The target was a DUF905 family protein from Enterobacteriaceae, or possibly one domain of it: MTDITQGLPIDGTLPAGTFTRRQAEATAALYINVGIEDDQHTHFRLVIRDADGQLIWRAWNFEPGAGHDLNTHLQRYGVKKR

The starting design was an 85-residue minibinder: LERYRRMVEAGGLSVGERRRIIDALENILLALQDRARTRVQREIVNDIRHLVGFARKYVGDAQAAKFAMLTIIYLLEKLMRELAQ

This is the structural model for those sequences.
């Protein structure tokens, strides 16, 4: 039996390529400055914004390499909740 | 833009048809982009420009191109709504 959350990162790390809505939700729940935007169900963007609302980074869930690029920017700019 | 959305959602587009749709969507962006003044409007323009490049790069990947084209159409509609206010 495999864990049904096998694709969901425990520490908010995304898979290196494309990612699912559930994976994006798990990441956004861990960071104050990360959110799901322009959500059309099967395609959406995950964004990192600064305190003024300026876009630091964004990736669409269907882009190859999106998770890798987001993880890199989360390490540098992500503000974890507590 | 609704006609393009229907064509893309139906699927079965050749690479040539995808390229023609991507070109048409970019032409709409080019006609609108100089009207973008607010931060929100400029963010939308930058996102569309990014996705046009992505769609061209992945035009041979039916699913990636489909998602990119549908998202471009959505963002163009959003931009037009923002500019109309």
């Amino acid at each position: 039996m495999t864990d049904i959350t096998q694709g969901l990162p425990i520490d908010g790390t995304l898979p290196a390529g494309t990612f699912t809505r559930r994976q994006a939700e798990a990441t956004a729940a861990l960071y104050i400055n990360v959110g799901i935007e322009d959500d059309q169900h099967t395609h959406f963007r995950l964004v990192i914004r600064d305190a003024d609302g300026q876009l630091i980074w964004r990736a669409w869930n269907f882009e190859p390499g999106a998770g890798h690029d987001l993880n890199t920017h989360l390490q540098r700019y992500g503000v974890k909740k507590r | 833009l609704e006609r393009y959305r229907r064509m893309v959602e139906a699927g079965g587009l050749s690479v040539g048809e995808r390229r023609r749709i991507i070109d048409a969507l970019e032409n709409i962006l080019l006609a609108l982009q100089d009207r973008a003044r607010t931060r929100v409007q400029r963010e939308i323009v930058n996102d569309i420009r990014h996705l046009v490049g992505f769609a061209r790069k992945y035009v041979g990947d039916a699913q990636a191109a489909k998602f990119a084209m549908l998202t471009i159409i959505y963002l163009l509609e959003k931009l037009m709504r923002e500019l109309a206010q």

The site spanned target strands carrying R45, R49, R58 and W60, and loops carrying D38, Q40, H43, D52 to L55, and F62 to P64. The binder faced this mix of charged and aromatic side chains with helices 3 and 4. Nothing here rests on measurement; every structure and outcome was predicted.

## Step 1: A64T

A64T replaced a helix 4 alanine that had no stable contact with the target. Following the swap, the binder was predicted to bind as strongly as before. The threonine found no steady partner either, which probably explained the result. The starting sequence remained the working design.

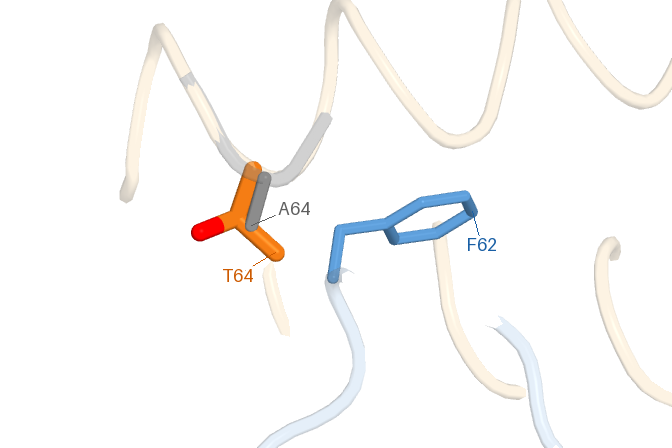
A64T beside target F62, with the old side chain gray, the new one orange and target residues blue. The close-ups each come from a single predicted structure, whose polar contacts are dashed; some don't hold up in repeat predictions, and the text doesn't count them.

## Step 2: D47L

D47L replaced a helix 3 aspartate that formed salt bridges with target R45 and R58, hydrogen-bonded to W60 and lay near the like-charged D38. The model indicated severely impaired binding, and the swap was dropped. The variant could not be placed reliably on the target, probably because leucine offered the arginines no opposite charge.

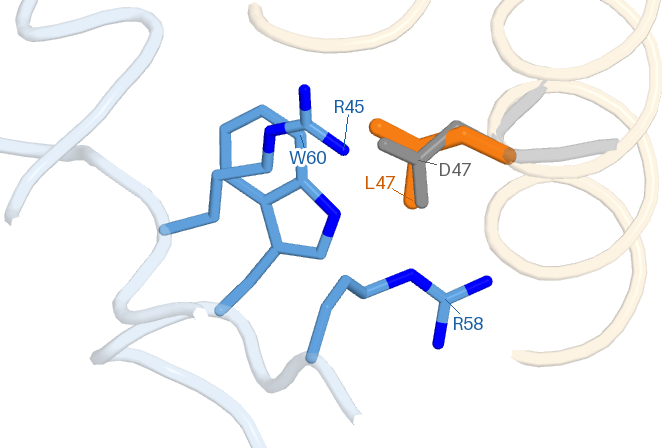
D47L overlaid on the earlier pose, with target R45, R58 and W60.

## Step 3: T71S

T71S removed a methyl group from a helix 4 residue resting against target W60 and F62. The predicted change in binding was a decrease, so T71 stayed. Serine kept both contacts and added a hydrogen bond to target Q40. Elsewhere, binder R39 lost its hydrogen bond to target D52, and binder E43 its salt bridges. The local contacts did not explain the decline.

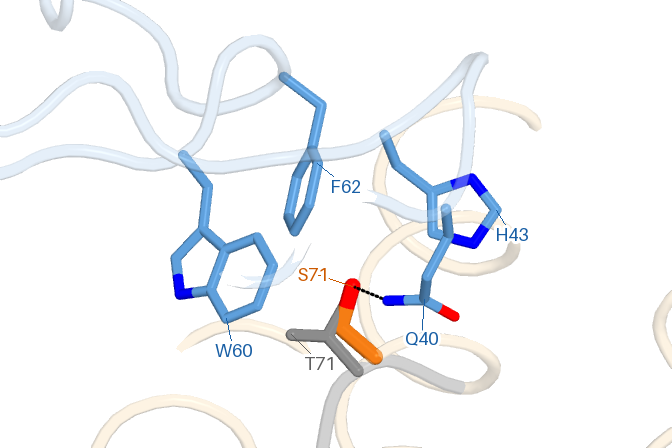
T71S with target Q40, H43, W60 and F62.

## Step 4: A68L

A68L enlarged a helix 4 alanine that only grazed target F62. Computed binding was much weaker, and the swap was set aside. No dependable bound arrangement emerged, suggesting that the position had little room for leucine.

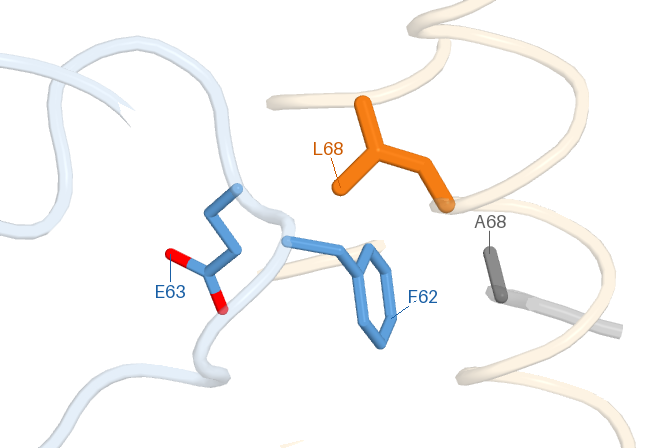
A68L with target F62 and E63.

## Step 5: F67L

F67L replaced a helix 4 ring that lay against target F62. Compared with the working design, the variant was predicted to be a better binder, and it was carried forward. Leucine kept the F62 contact and also met target H43. The smaller side chain may have fitted more easily beside these loop residues.

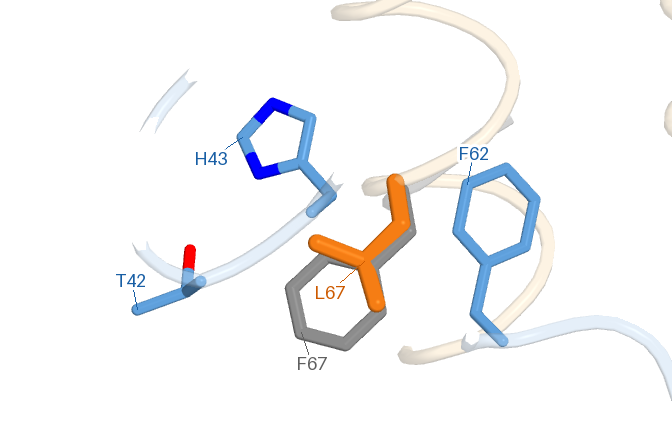
F67L with target T42, H43 and F62.

## Step 6: D47L and L67I

D47L replaced the partner of target R45 and R58, while L67I reshaped the side chain touching target H43 and F62. After both swaps, the binder was expected to bind far more weakly, and neither was kept. Its placement was uncertain. D47L alone had done similar harm in step 2, so the effect of isoleucine remained unknown.

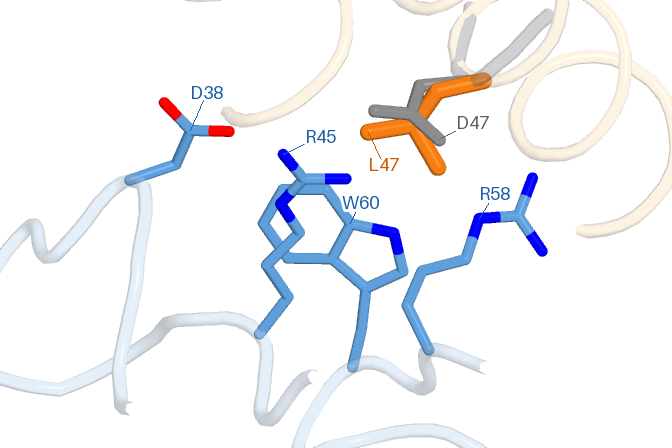
D47L overlaid on the earlier pose, with target D38, R45, R58 and W60.

## Step 7: D47E and A64T

D47E lengthened the acid that bridged target R45 and R58 near D38, and A64T changed a residue with no steady partner. The model returned improved binding, and both swaps entered the working design.

E47 kept both salt bridges, lay against target R58 and W60, hydrogen-bonded to W60 and no longer sat close to D38. T64 only brushed target F62. Binder H50 gained a hydrogen bond to target R58, while binder E43 lost its bridge to target R45. Since A64T alone had been neutral in the starting design, the longer reach of glutamate was the likelier cause.

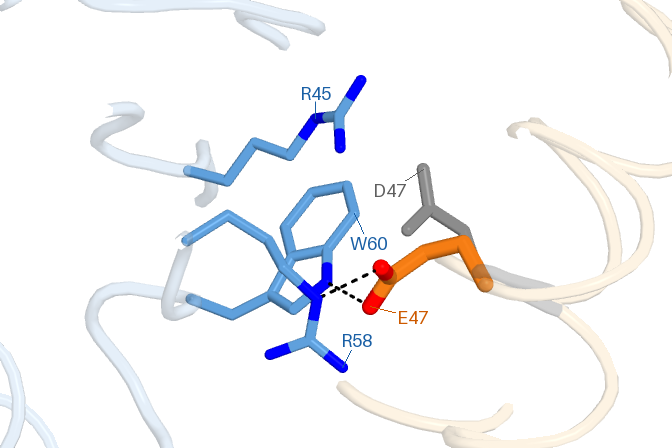
D47E with target R45, R58 and W60.

## Step 8: E47R

E47R reversed the charge of the residue engaging target R45, R58 and W60. The predicted effect on binding was a large decrease, and E47 stayed. No trustworthy complex was obtained, plausibly because the two target arginines repelled the new one.

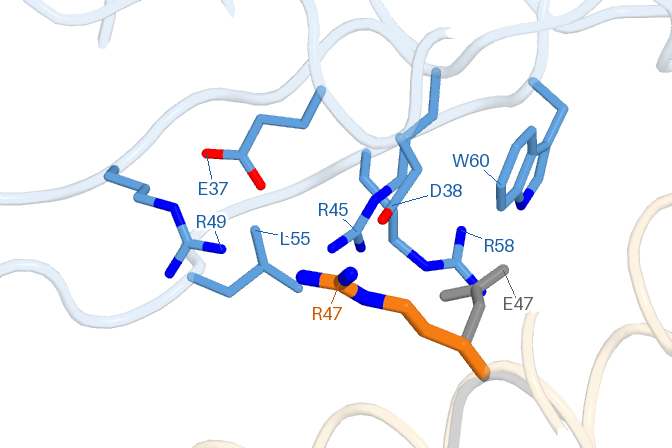
E47R overlaid on the earlier pose, with target residues including R45, R58 and W60.

## Step 9: E43Q

E43Q neutralized a helix 3 glutamate that formed a salt bridge with target R49. The calculation gave weaker binding, and the swap was discarded. Glutamine made no lasting contact, and binder R39 lost its hold on target D52 and G53. The two side chains being similar in size, the missing charge was the probable cause.

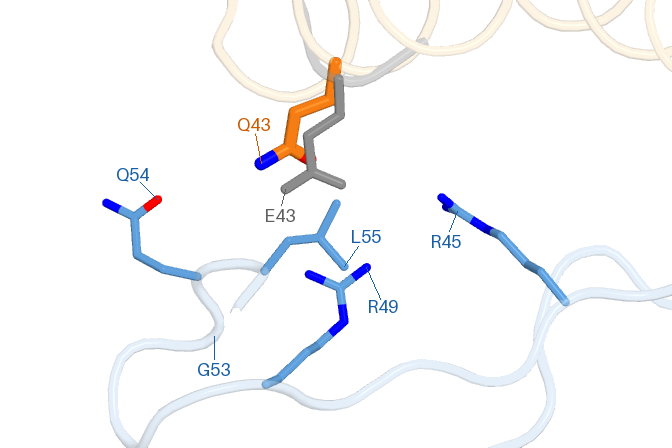
E43Q with target R45, R49, G53, Q54 and L55.

## Step 10: A68L

A68L was applied to the updated working design, where the alanine still lightly touched target F62. Against that design, it was predicted to leave a much poorer binder, and A68 was retained. This time leucine sat against F62, but binder E47 lost its packing with target W60 and came near the like-charged E63. Binder H50 also lost its hydrogen bond to E63. The extra bulk may have pushed the interface out of alignment.

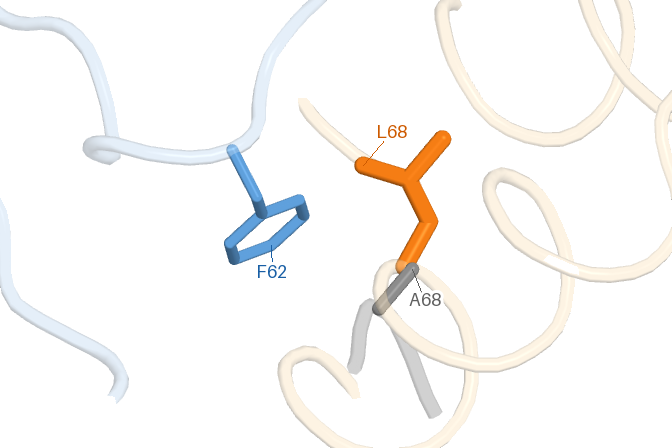
A68L with target F62.

## Step 11: H50E

H50E replaced a helix 3 histidine that hydrogen-bonded to target R58 and E63. With this swap, the binder was modelled as binding more weakly, so H50 stayed. Glutamate formed a salt bridge with R58 but lost the bond to E63. Histidine probably suited a spot between opposite charges better than an acid did.

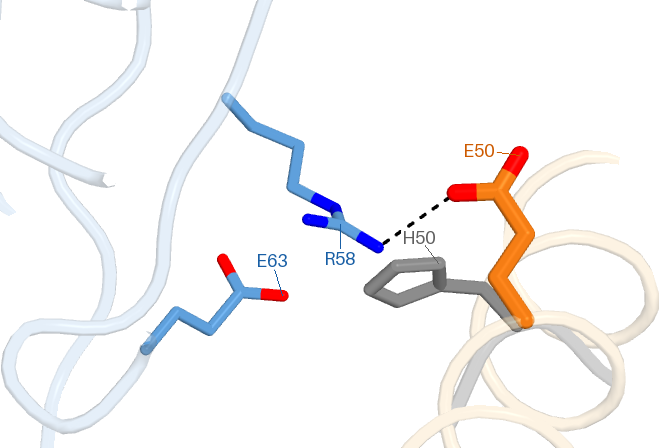
H50E with target R58 and E63.

## Step 12: L67S

L67S put a small polar residue where leucine had touched target H43 and F62. The model showed improved binding, and the variant became the working design. Serine kept both contacts and hydrogen-bonded to H43. Binder L51 gained contact with target F62, and binder L70 with H43. As in step 5, a smaller residue may have let the helices settle closer, here helped by the new bond.

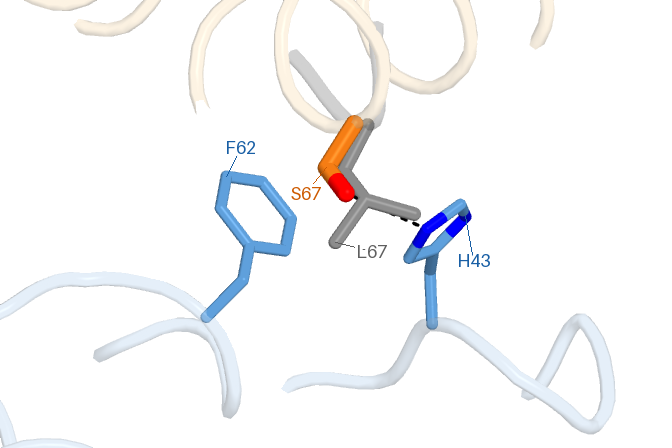
L67S with target H43 and F62.

## Step 13: T71S

T71S was repeated with the threonine still against target W60 and F62. The predicted change in binding was essentially none, and the working design kept T71. Serine again held both rings and hydrogen-bonded to target Q40. Binder E43 gained a salt bridge to target R45, while binder Y74 lost its hydrogen bond to target D38. These shifts may have cancelled, and the contrast with step 3 suggested that the surrounding sequence mattered.

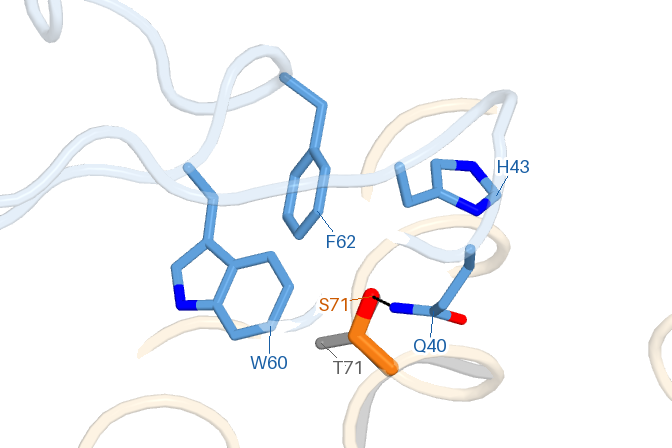
T71S with target Q40, H43, W60 and F62.

## Step 14: L51Y and K78E

L51Y enlarged a helix 3 leucine lying on target W60 and F62. K78E reversed a helix 4 charge that paired with target D38 and sat near R45. Binding was computed to be far weaker, and both swaps were dropped. The model could not settle on a bound position. Tyrosine may have crowded the rings, or glutamate may have repelled D38, but neither swap was tested alone.

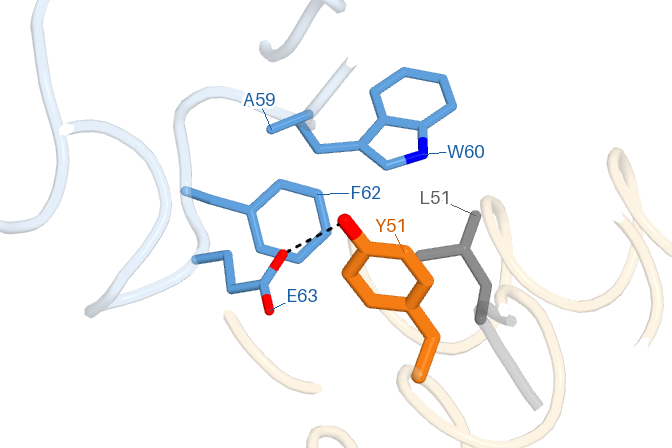
L51Y with target A59, W60, F62 and E63.

## Step 15: R39H

R39H replaced a helix 3 arginine that hydrogen-bonded to the backbone of target D52, touched G53 and lay near the like-charged R49. Relative to the working design, the prediction was a far poorer binder, so R39 stayed. Histidine made no stable contact. Binder E43 lost its bridge to target R49, and binder E47 its hydrogen bond to target W60. Arginine's reach probably helped anchor this end of the helix.

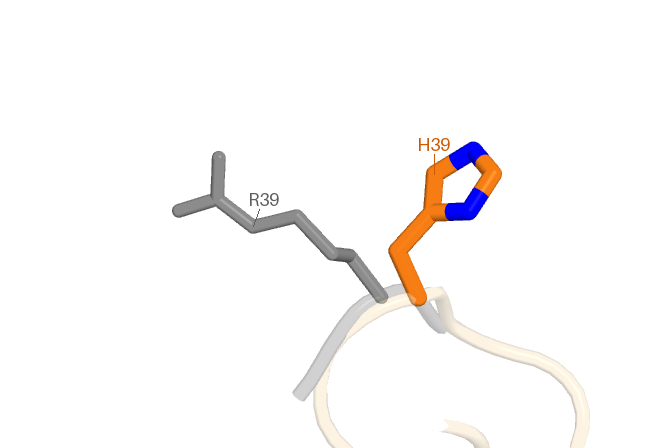
R39H with the old binder overlaid on the new pose and no target residue near enough to draw.

## Step 16: R39P and T71S

R39P replaced the arginine reaching target D52 and G53, and T71S trimmed the threonine against target W60 and F62. Following these swaps, the binder was predicted to bind much more weakly, and neither was adopted. Proline had no steady partner, while serine kept both rings and bonded to target Q40. Binder E43 switched its salt bridge from target R49 to R58. T71S alone had been neutral in this design, which pointed to proline: it lacked arginine's reach and may also have distorted the helix.

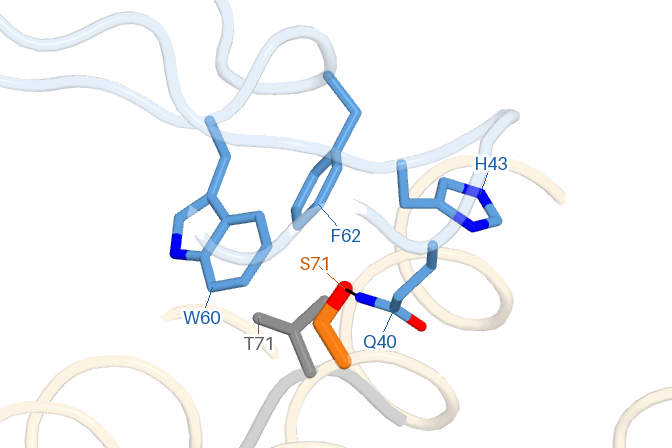
T71S with target Q40, H43, W60 and F62.

## The final design

The best design overall came from step 12 and differed from the start by D47E, A64T and F67S: LERYRRMVEAGGLSVGERRRIIDALENILLALQDRARTRVQREIVNEIRHLVGFARKYVGDAQTAKSAMLTIIYLLEKLMRELAQ

It was predicted to bind far better than the starting design, and its interface was modelled with confidence.

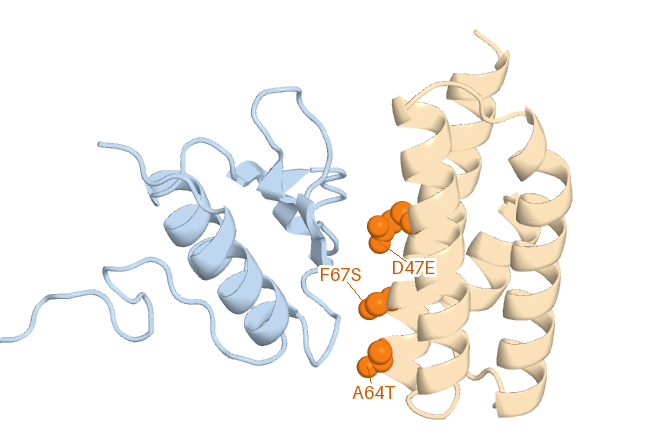
The final complex, with the target pale blue, the binder pale orange and side chains that differ from the start as orange spheres.

On helix 3, the predictions favored an acid at binder position 47, probably best as glutamate, to meet target R45, R58 and W60. They also favored a long arginine at 39 for the backbone of target D52, an acid at 43 for target R49, and histidine at 50 between target R58 and E63.

On helix 4, they favored a small hydrogen-bonding residue at 67 beside target H43, and alanine at 68. Threonine at 71 matched or beat serine, and position 64 seemed to matter little. Binder L51, F54, Y58 and L75 supplied hydrophobic cover for target W60, F62 and P64, while binder Y74 and K78 engaged target D38, though none of these was varied alone.

The predictions argued against leucine or arginine at 47, neutralizing 43, shortening 39, an acid at 50, bulk at 67 or 68, and combining L51Y with K78E.